Designing a minibinder against a Brevundimonas antibiotic biosynthesis monooxygenase

The site on this antibiotic biosynthesis monooxygenase from Brevundimonas sp. mixes greasy side chains with threonines and exposed backbone, spread over helices and strands. A binder has to cover the hydrophobic surface without burying polar groups that have no partner.

Target: MYGLITRLTANPGQREALTELLVGGLAYRPGCLSYIVALDPQTHDGLWVTEVWMDEAAHKASLAMPETKSFTTRGWPMIATMHDTVVTQPVGGLGLD

Starting binder, 82 residues: GLSLKEATRRLRKLLKELGMDADEFIAALKKVVEEGKAPGESAKTAIAEIQFDNYQKSQKPVNKKQKDEWTYLSTEVIKALQ

The predicted pose of the binder on its target:
């Protein structure tokens, strides 16, 4: 499995809309095993995205999918800052059979 | 506005700082112009698509100042190519 953990900061007033686009637009791509969007309770505009993919190839293929391209028209402009992304090697967990 | 040479020079410098392939990104901007997309909202939509694609490949941080500059310079390159 191939894991990604990313912290984002939304533009002021846009965190809720961005969260809806992430969950509705990007959470259901083929080869994605888990896609969790969580608000950062320590900031007004911060959020986290935790992804688990079958493998790195499935994640790389997702970059060209229509869902990913549809996100860019609405969602990318709502992001003020893309912070560090942590690459992980998930070994399992509840919901990841 | 900026000349094509100056906008391109500044954009290449920024893309190097972001860990991105400047030649690939600029080629994508030229393709936007070849497809006849006008400046304004159409150009911003096309730029956002190319930006997100390049961010996902690099996975390096992009702060607000860098993201705003990236958008500005991309817009200036498209304007200068038209």
């Amino acid at each position: 499995m191939y894991g990604l953990i990313t912290r984002l900061t939304a533009n002021p007033g846009q965190r809720e809309a961005l969260t809806e686009l992430l969950v509705g637009g990007l959470a259901y791509r083929p080869g994605c095993l888990s896609y969790i969007v969580a608000l950062d309770p320590q900031t007004h505009d911060g959020l986290w995205v935790t992804e688990v993919w079958m493998d790195e190839a499935a994640h790389k293929a997702s970059l060209a999918m229509p869902e990913t391209k549809s996100f860019t028209t609405r969602g990318w402009p709502m992001i003020a800052t893309m912070h560090d992304t942590v690459v992980t090697q998930p070994v399992g967990g509840l919901g990841l059979d | 506005g900026l000349s094509l040479k100056e906008a391109t020079r500044r954009l290449r410098k920024l893309l190097k700082e972001l860990g991105m392939d400047a030649d690939e990104f600029i080629a994508a901007l030229k393709k936007v112009v070849e497809e006849g997309k006008a400046p304004g909202e159409s150009a911003k939509t096309a730029i956002a698509e190319i930006q997100f694609d390049n961010y996902q490949k690099s996975q390096k941080p992009v702060n607000k100042k860098q993201k705003d500059e990236w958008t500005y310079l991309s817009t200036e390159v498209i304007k200068a190519l038209q």

All structures and binding effects here are computed, not measured, and may be mistaken. Substitutions are always in the binder, and each design is compared with its parent, the best design up to that point.

1. Q51R and Q59E change Gln51 in helix 3, which rests on and hydrogen-bonds to target Trp76, and loop residue Gln59, which grazes target Tyr2 and Thr85. The pair is predicted to make binding far worse. No reliable complex emerges, so the cause is unclear, though arginine may fit poorly against the tryptophan.

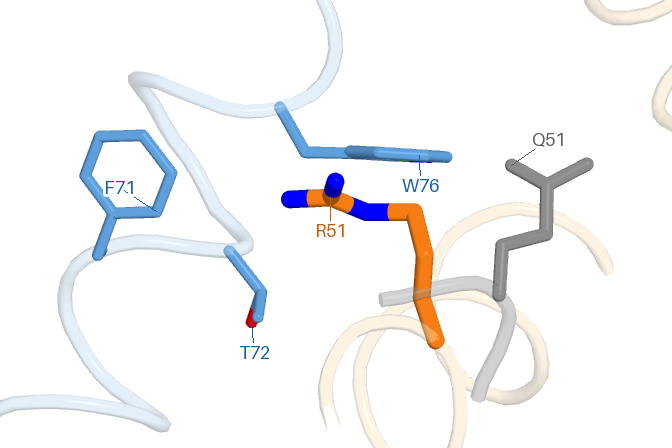
Q51R, laid onto the parent's pose near target Phe71, Thr72 and Trp76, with the old side chain gray, the new one orange and target residues blue. Here and below, any dashes link polar atoms that lie close in one sampled model; the discussion ignores those that don't recur across predictions.

2. Q51Y and F52Y alter that same Gln51 and its neighbor Phe52, which lies against target Thr68, Phe71, Thr72 and Trp76. In silico, they should lower affinity sharply. The binder cannot be placed with confidence. Extra bulk at 51 or a buried hydroxyl at 52 could be responsible.

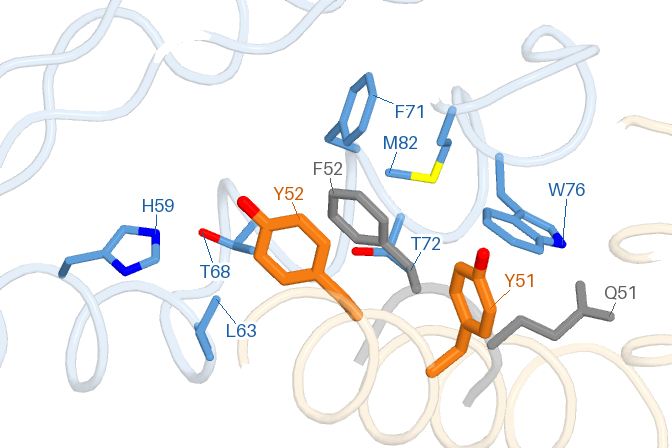
Q51Y and F52Y with target Thr68, Phe71, Thr72 and Trp76.

3. A48V enlarges a helix 3 alanine that skims target Thr72, Trp76 and Pro77. K67Q replaces a helix 4 lysine that lies along target Trp76 and Ile79 and hydrogen-bonds to their backbone. Together they leave the predicted hold much looser, with no trustworthy pose. Glutamine may lack the reach and charge to serve those carbonyls, or valine may crowd the helix.

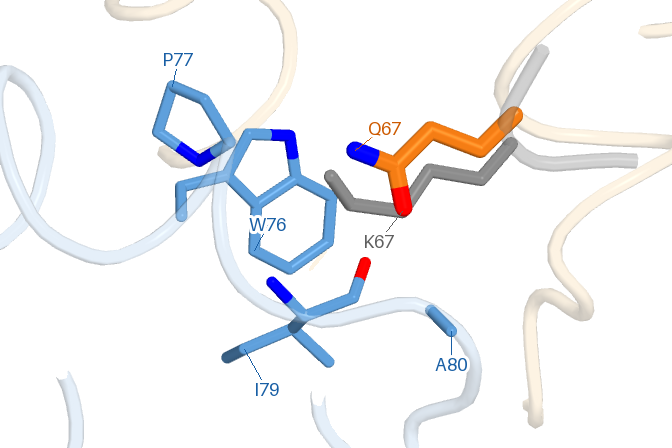
K67Q with target Trp76, Pro77, Ile79 and Ala80.

4. V62I and N63S sit in the loop, where Val62 pairs backbone to backbone with target Met82 and Asn63 brushes target Ala80 and Thr81. Once they are made, the binder is expected to grip more tightly, and this becomes the parent. The new residues make the same contacts and binder Lys64 loses its backbone pairing with target Ala80, so the contacts do not explain the gain.

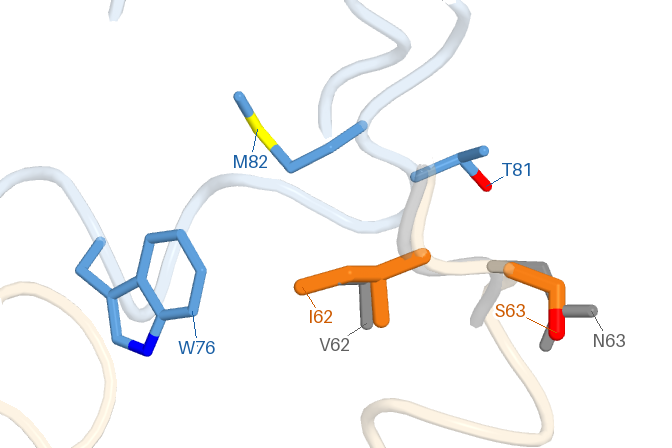
V62I and N63S with target Trp76, Thr81 and Met82.

5. E49Q neutralizes Glu49 in helix 3, which touches target Thr72 and forms a salt bridge with target Lys69. Q59F replaces a glutamine that only grazes target Leu4, His59 and Thr85. The modelled association is favored over the parent's, and both substitutions carry forward. Gln49 still touches Lys69 and hydrogen-bonds to Thr72, Phe59 settles on target Leu4, Thr85 and Val87, and binder Ile62 now leans on target Met82. Covering hydrophobic strand surface plausibly helps, but the credit cannot be divided.

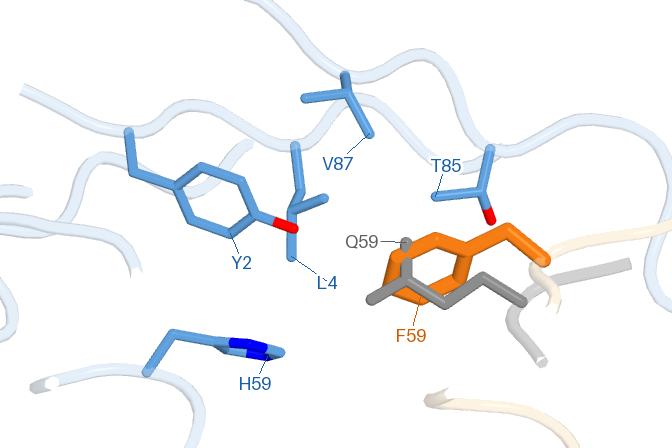
Q59F with target Tyr2, Leu4, His59, Thr85 and Val87.

6. F52L and K67Y remove the ring on target Thr68, Phe71, Thr72 and Trp76, and the lysine bonded to the backbone of target Trp76 and Ile79. The predicted complex is much weaker, and its geometry is uncertain. Leucine probably covers too little, and tyrosine is a poor substitute for a flexible, charged donor.

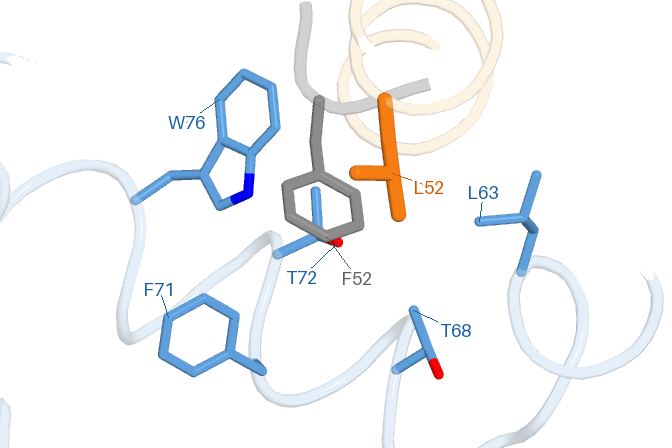
F52L with target Leu63, Thr68, Phe71, Thr72 and Trp76.

7. Y55F alters Tyr55 in helix 3, which contacts target Trp76 and Met82 and hydrogen-bonds to target Thr85. I62A trims the side chain resting on Met82. The pair is computed to make binding far worse. Phe55 keeps the ring contacts without the hydrogen bond, and Ala62 keeps only its backbone pairing. Binder Lys67 slips off target Ile79, though Lys64 regains its backbone pairing. Thinner cover over Met82 is one likely cost.

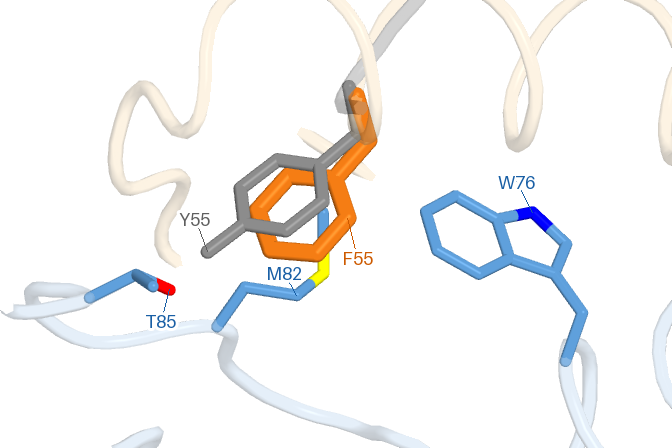
Y55F with target Trp76, Met82 and Thr85.

8. F59R and P61L change the loop, where Phe59 covers target Leu4, Thr85 and Val87 and Pro61 touches target His83. In silico, affinity should fall steeply. Arg59 retains only Thr85, while Leu61 still meets His83 and binder Trp70 gains contact with target Trp76. Uncovering the hydrophobic patch and losing proline's rigidity may both hurt.

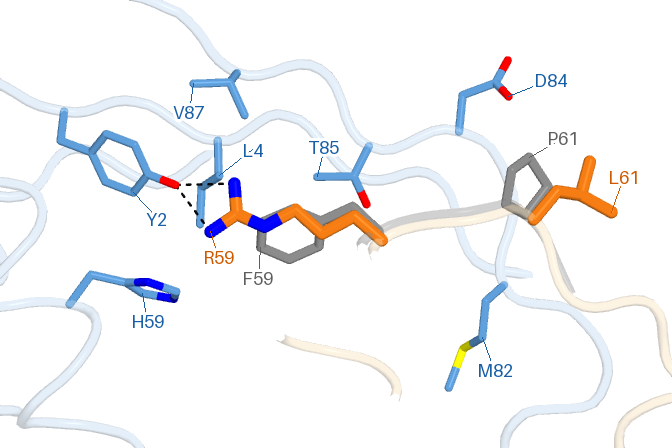
F59R and P61L with target Leu4, Met82, Asp84, Thr85 and Val87.

9. I62M and K64R replace Ile62, on target Met82, and Lys64 in helix 4, on target Ala80. They leave the predicted hold looser than the parent's. Yet Met62 keeps its contacts and also reaches target Trp76, and Arg64 adds backbone pairing with Ala80. The contacts give no reason for the loss.

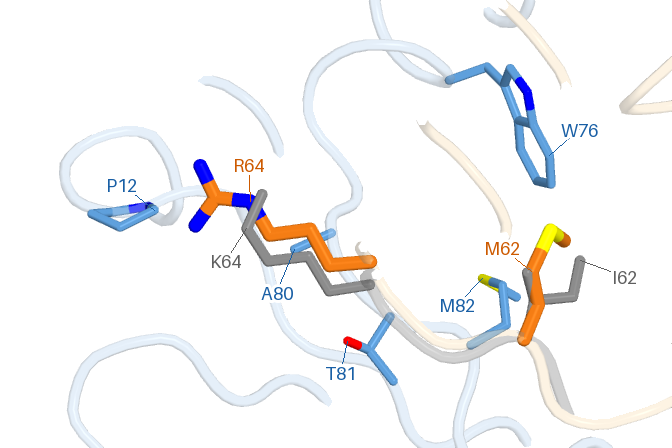
I62M and K64R with target Trp76, Ala80, Thr81 and Met82.

10. F52K and F59Y change the phenylalanine on the target's helical patch around Phe71 and the one on its strand patch around Leu4. With both made, the binder is expected to grip more loosely. Lys52 keeps target Thr72 and Trp76 but loses Thr68 and Phe71. Tyr59 touches target His59 and Thr85, leaving Leu4 and Val87, and binder Pro61 picks up target Asp84. Both patches seem less well covered by the more polar side chains.

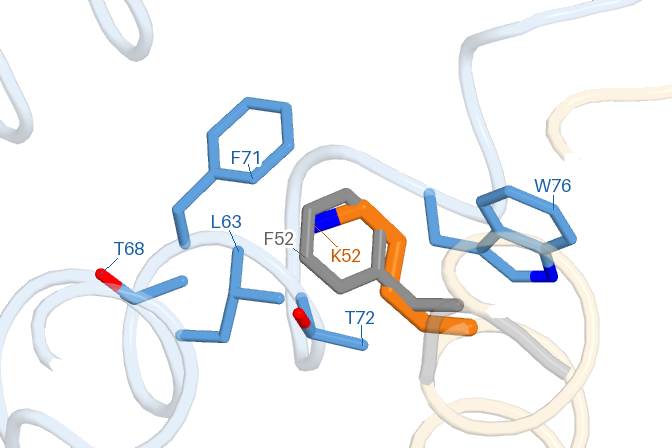
F52K with target Leu63, Thr68, Phe71, Thr72 and Trp76.

11. I62L and K64R revisit the residues lying on target Met82 and Ala80. The computed association is disfavored relative to the parent's. Leu62 adds target Trp76, as methionine did, and Arg64 again pairs with the Ala80 backbone. Arginine is common to designs 9 and 11 and may be the liability, but both also give up isoleucine's β-branch, which suits an extended backbone.

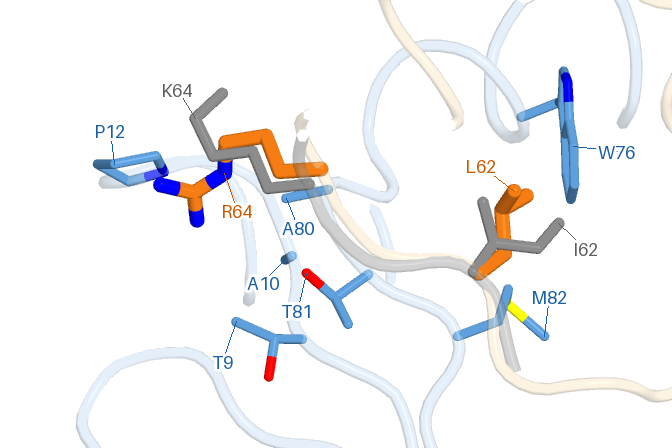
I62L and K64R with target Trp76, Ala80, Thr81 and Met82.

12. Y55M and F59K replace the ring on target Trp76 and Met82, with its hydrogen bond to Thr85, and the ring on target Leu4, Thr85 and Val87. The modelled complex is far weaker. Met55 keeps the nonpolar contacts but not the bond, Lys59 spans the same patch and hydrogen-bonds to target Tyr2, and binder Lys67 loses its side-chain packing with target Ile79. Flexible chains probably bury these surfaces less effectively than rings.

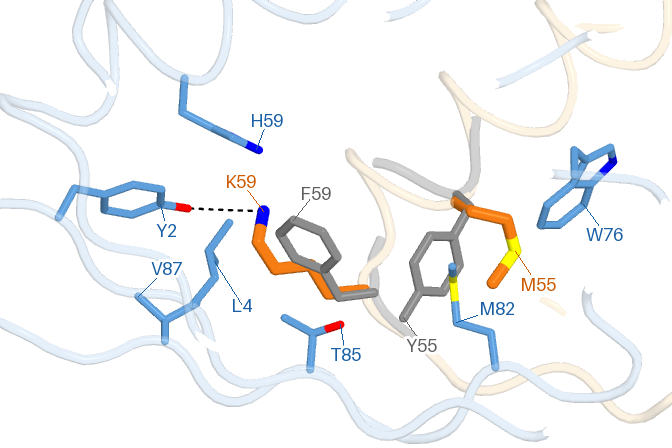
Y55M and F59K with target Tyr2, Leu4, Trp76, Met82, Thr85 and Val87.

13. Y55F removes the hydroxyl bonded to target Thr85, and Q56M replaces a helix 3 glutamine touching target Leu63. The binder is predicted to bind about as well as the parent, which stays. Phe55 still contacts target Trp76 and Met82, and Met56 meets Leu63. Either the hydroxyl matters little or methionine offsets its loss, which casts suspicion on I62A in design 7.

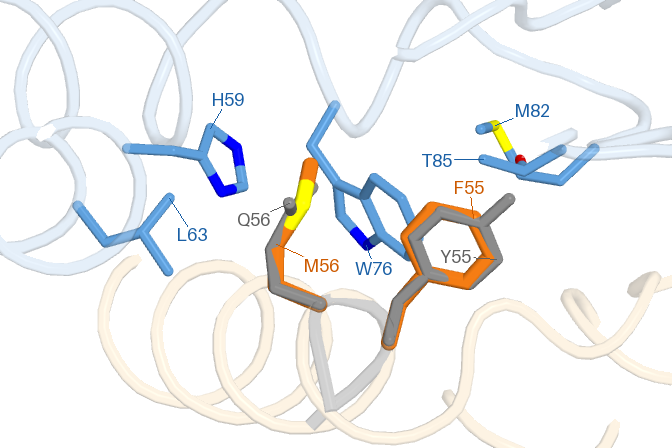
Y55F and Q56M with target His59, Leu63, Trp76, Met82 and Thr85.

14. A48E and Q51I change the alanine skimming target Thr72, Trp76 and Pro77 and the glutamine hydrogen-bonded to Trp76. In silico, they should lower affinity greatly. Glu48 makes only glancing contact, and Ile51 touches Trp76 without the bond. Binder Thr45, Phe52 and Ile62 lose target Thr73, Thr68 and Met82 respectively, although Lys64 regains its backbone pairing. Helix 3 appears to sit less snugly.

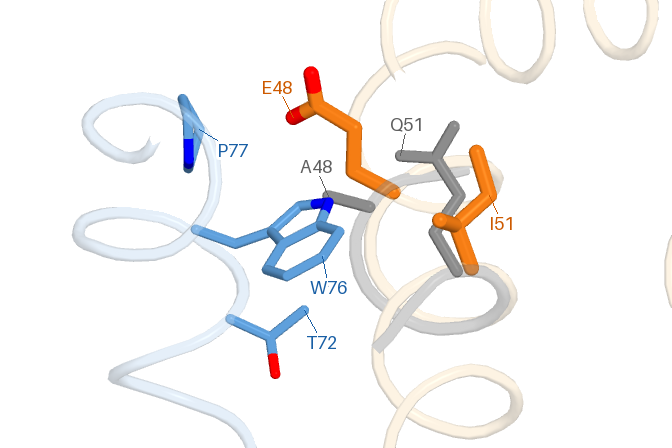
A48E and Q51I with target Thr72, Trp76 and Pro77.

15. Q56N shortens the side chain on target Leu63, and K67V shortens the one bonded to the backbone of target Trp76 and Ile79. They leave the predicted hold far looser. Asn56 keeps Leu63 and adds target His59, but Val67 makes no lasting contact. Binder Ile62 loses side-chain contact with target Met82, while Lys64 regains its backbone pairing. The lost lysine bonds are the likeliest cause.

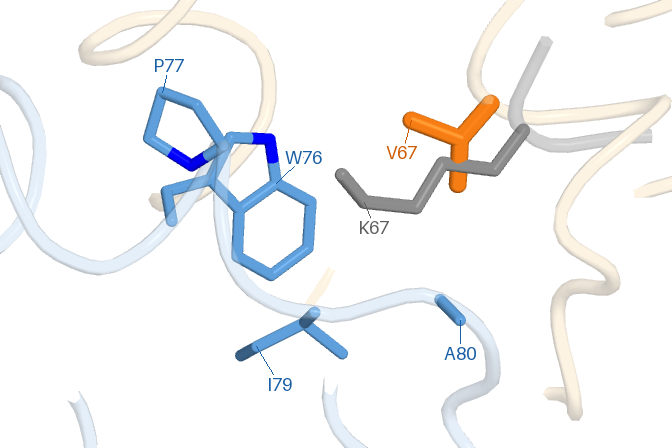
K67V with target Trp76, Pro77, Ile79 and Ala80.

16. F59W and K67W put tryptophans in place of the ring on target Leu4, Thr85 and Val87 and the lysine along target Trp76 and Ile79. The expected grip is much looser, and no dependable pose is found. Either indole may be too bulky, and since other replacements of Lys67 also accompany losses, this says little about position 59.

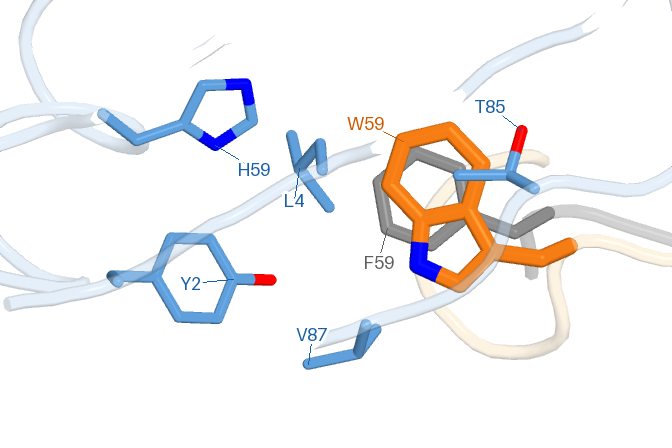
F59W with target Tyr2, Leu4, His59, Thr85 and Val87.

17. K67R and W70F, both in helix 4, swap that lysine and a tryptophan that just brushes target Trp76. The predicted association is disfavored relative to the parent's. Arg67 preserves the backbone hydrogen bonds but stops packing against target Ile79, and Phe70 makes no steady contact. The retained bonds may explain why the drop is milder than in the designs with an uncharged residue at 67.

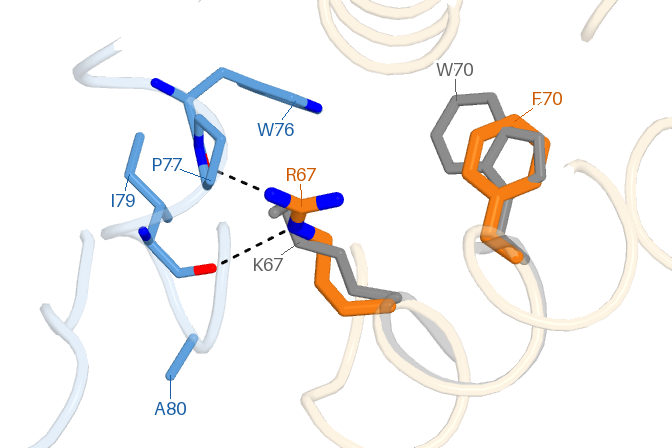
K67R and W70F with target Trp76, Pro77, Ile79 and Ala80.

18. F52L and K67L put leucines in place of the ring on target Thr68, Phe71, Thr72 and Trp76 and the lysine bonded to the target backbone. The computed complex is far weaker. Leu52 loses Thr68 and Phe71, although binder Ala48 closes in on Trp76. Leu67 lies against target Trp76 and Ile79 but cannot hydrogen-bond, which suggests that nonpolar contact alone is insufficient there.

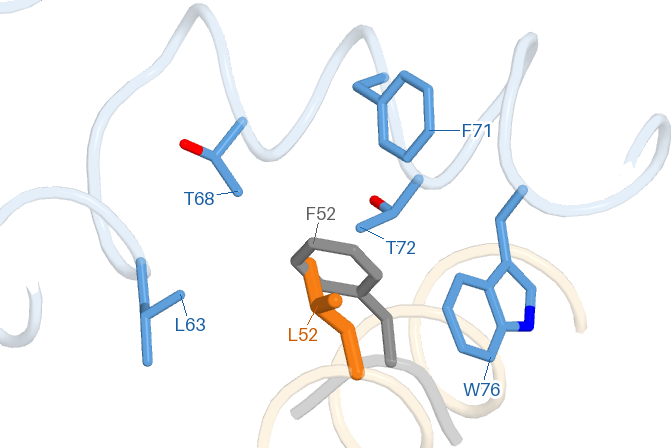
F52L with target Leu63, Thr68, Phe71, Thr72 and Trp76.

19. P39K changes a loop proline with no lasting target contact, and Q56M replaces the glutamine on target Leu63. The pair is predicted to make the binder bind better, and both are kept. Lys39 also stays clear of the target, and Met56 meets Leu63. Methionine is the better chemical match for leucine, which fits the possible offset in design 13, but an indirect effect of P39K cannot be excluded.

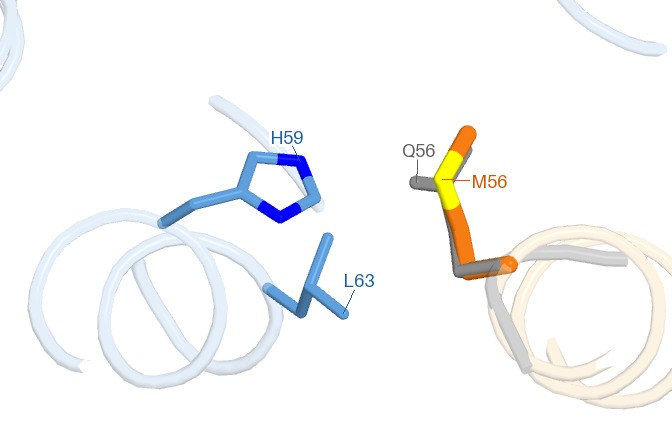
Q56M with target His59 and Leu63.

Design 19 is the best overall, carrying P39K, E49Q, Q56M, Q59F, V62I and N63S. It is predicted to bind far better than the starting binder, with a confidently modelled interface.

Final binder: GLSLKEATRRLRKLLKELGMDADEFIAALKKVVEEGKAKGESAKTAIAQIQFDNYMKSFKPISKKQKDEWTYLSTEVIKALQ

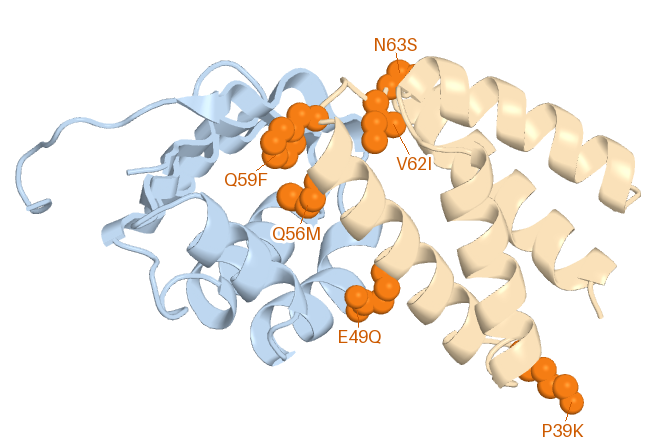
The final complex, with the target pale blue, the binder pale orange and side chains that differ from the start as orange spheres.

The predictions favor a binder that surrounds target Trp76, with Gln51 hydrogen-bonding to it, Phe52 covering the helical patch beside it, an aromatic ring at 55 bridging to target Met82, and Lys67 bonding to the backbone of target Trp76 and Ile79. Along the target's strands they favor Phe59 over Leu4 and Val87, and Ile62 both pairing with and resting on Met82. At the edges, Met56 against target Leu63 and a neutral Gln49 near target Thr72 appear to suit the site.

They disfavor replacing Gln51, Phe52 or Lys67, putting a charge at 59, shrinking 62, enlarging Ala48 and placing arginine at 64. Because every substitution comes paired with another, these preferences are inferences, and added contacts alone do not guarantee better predicted binding.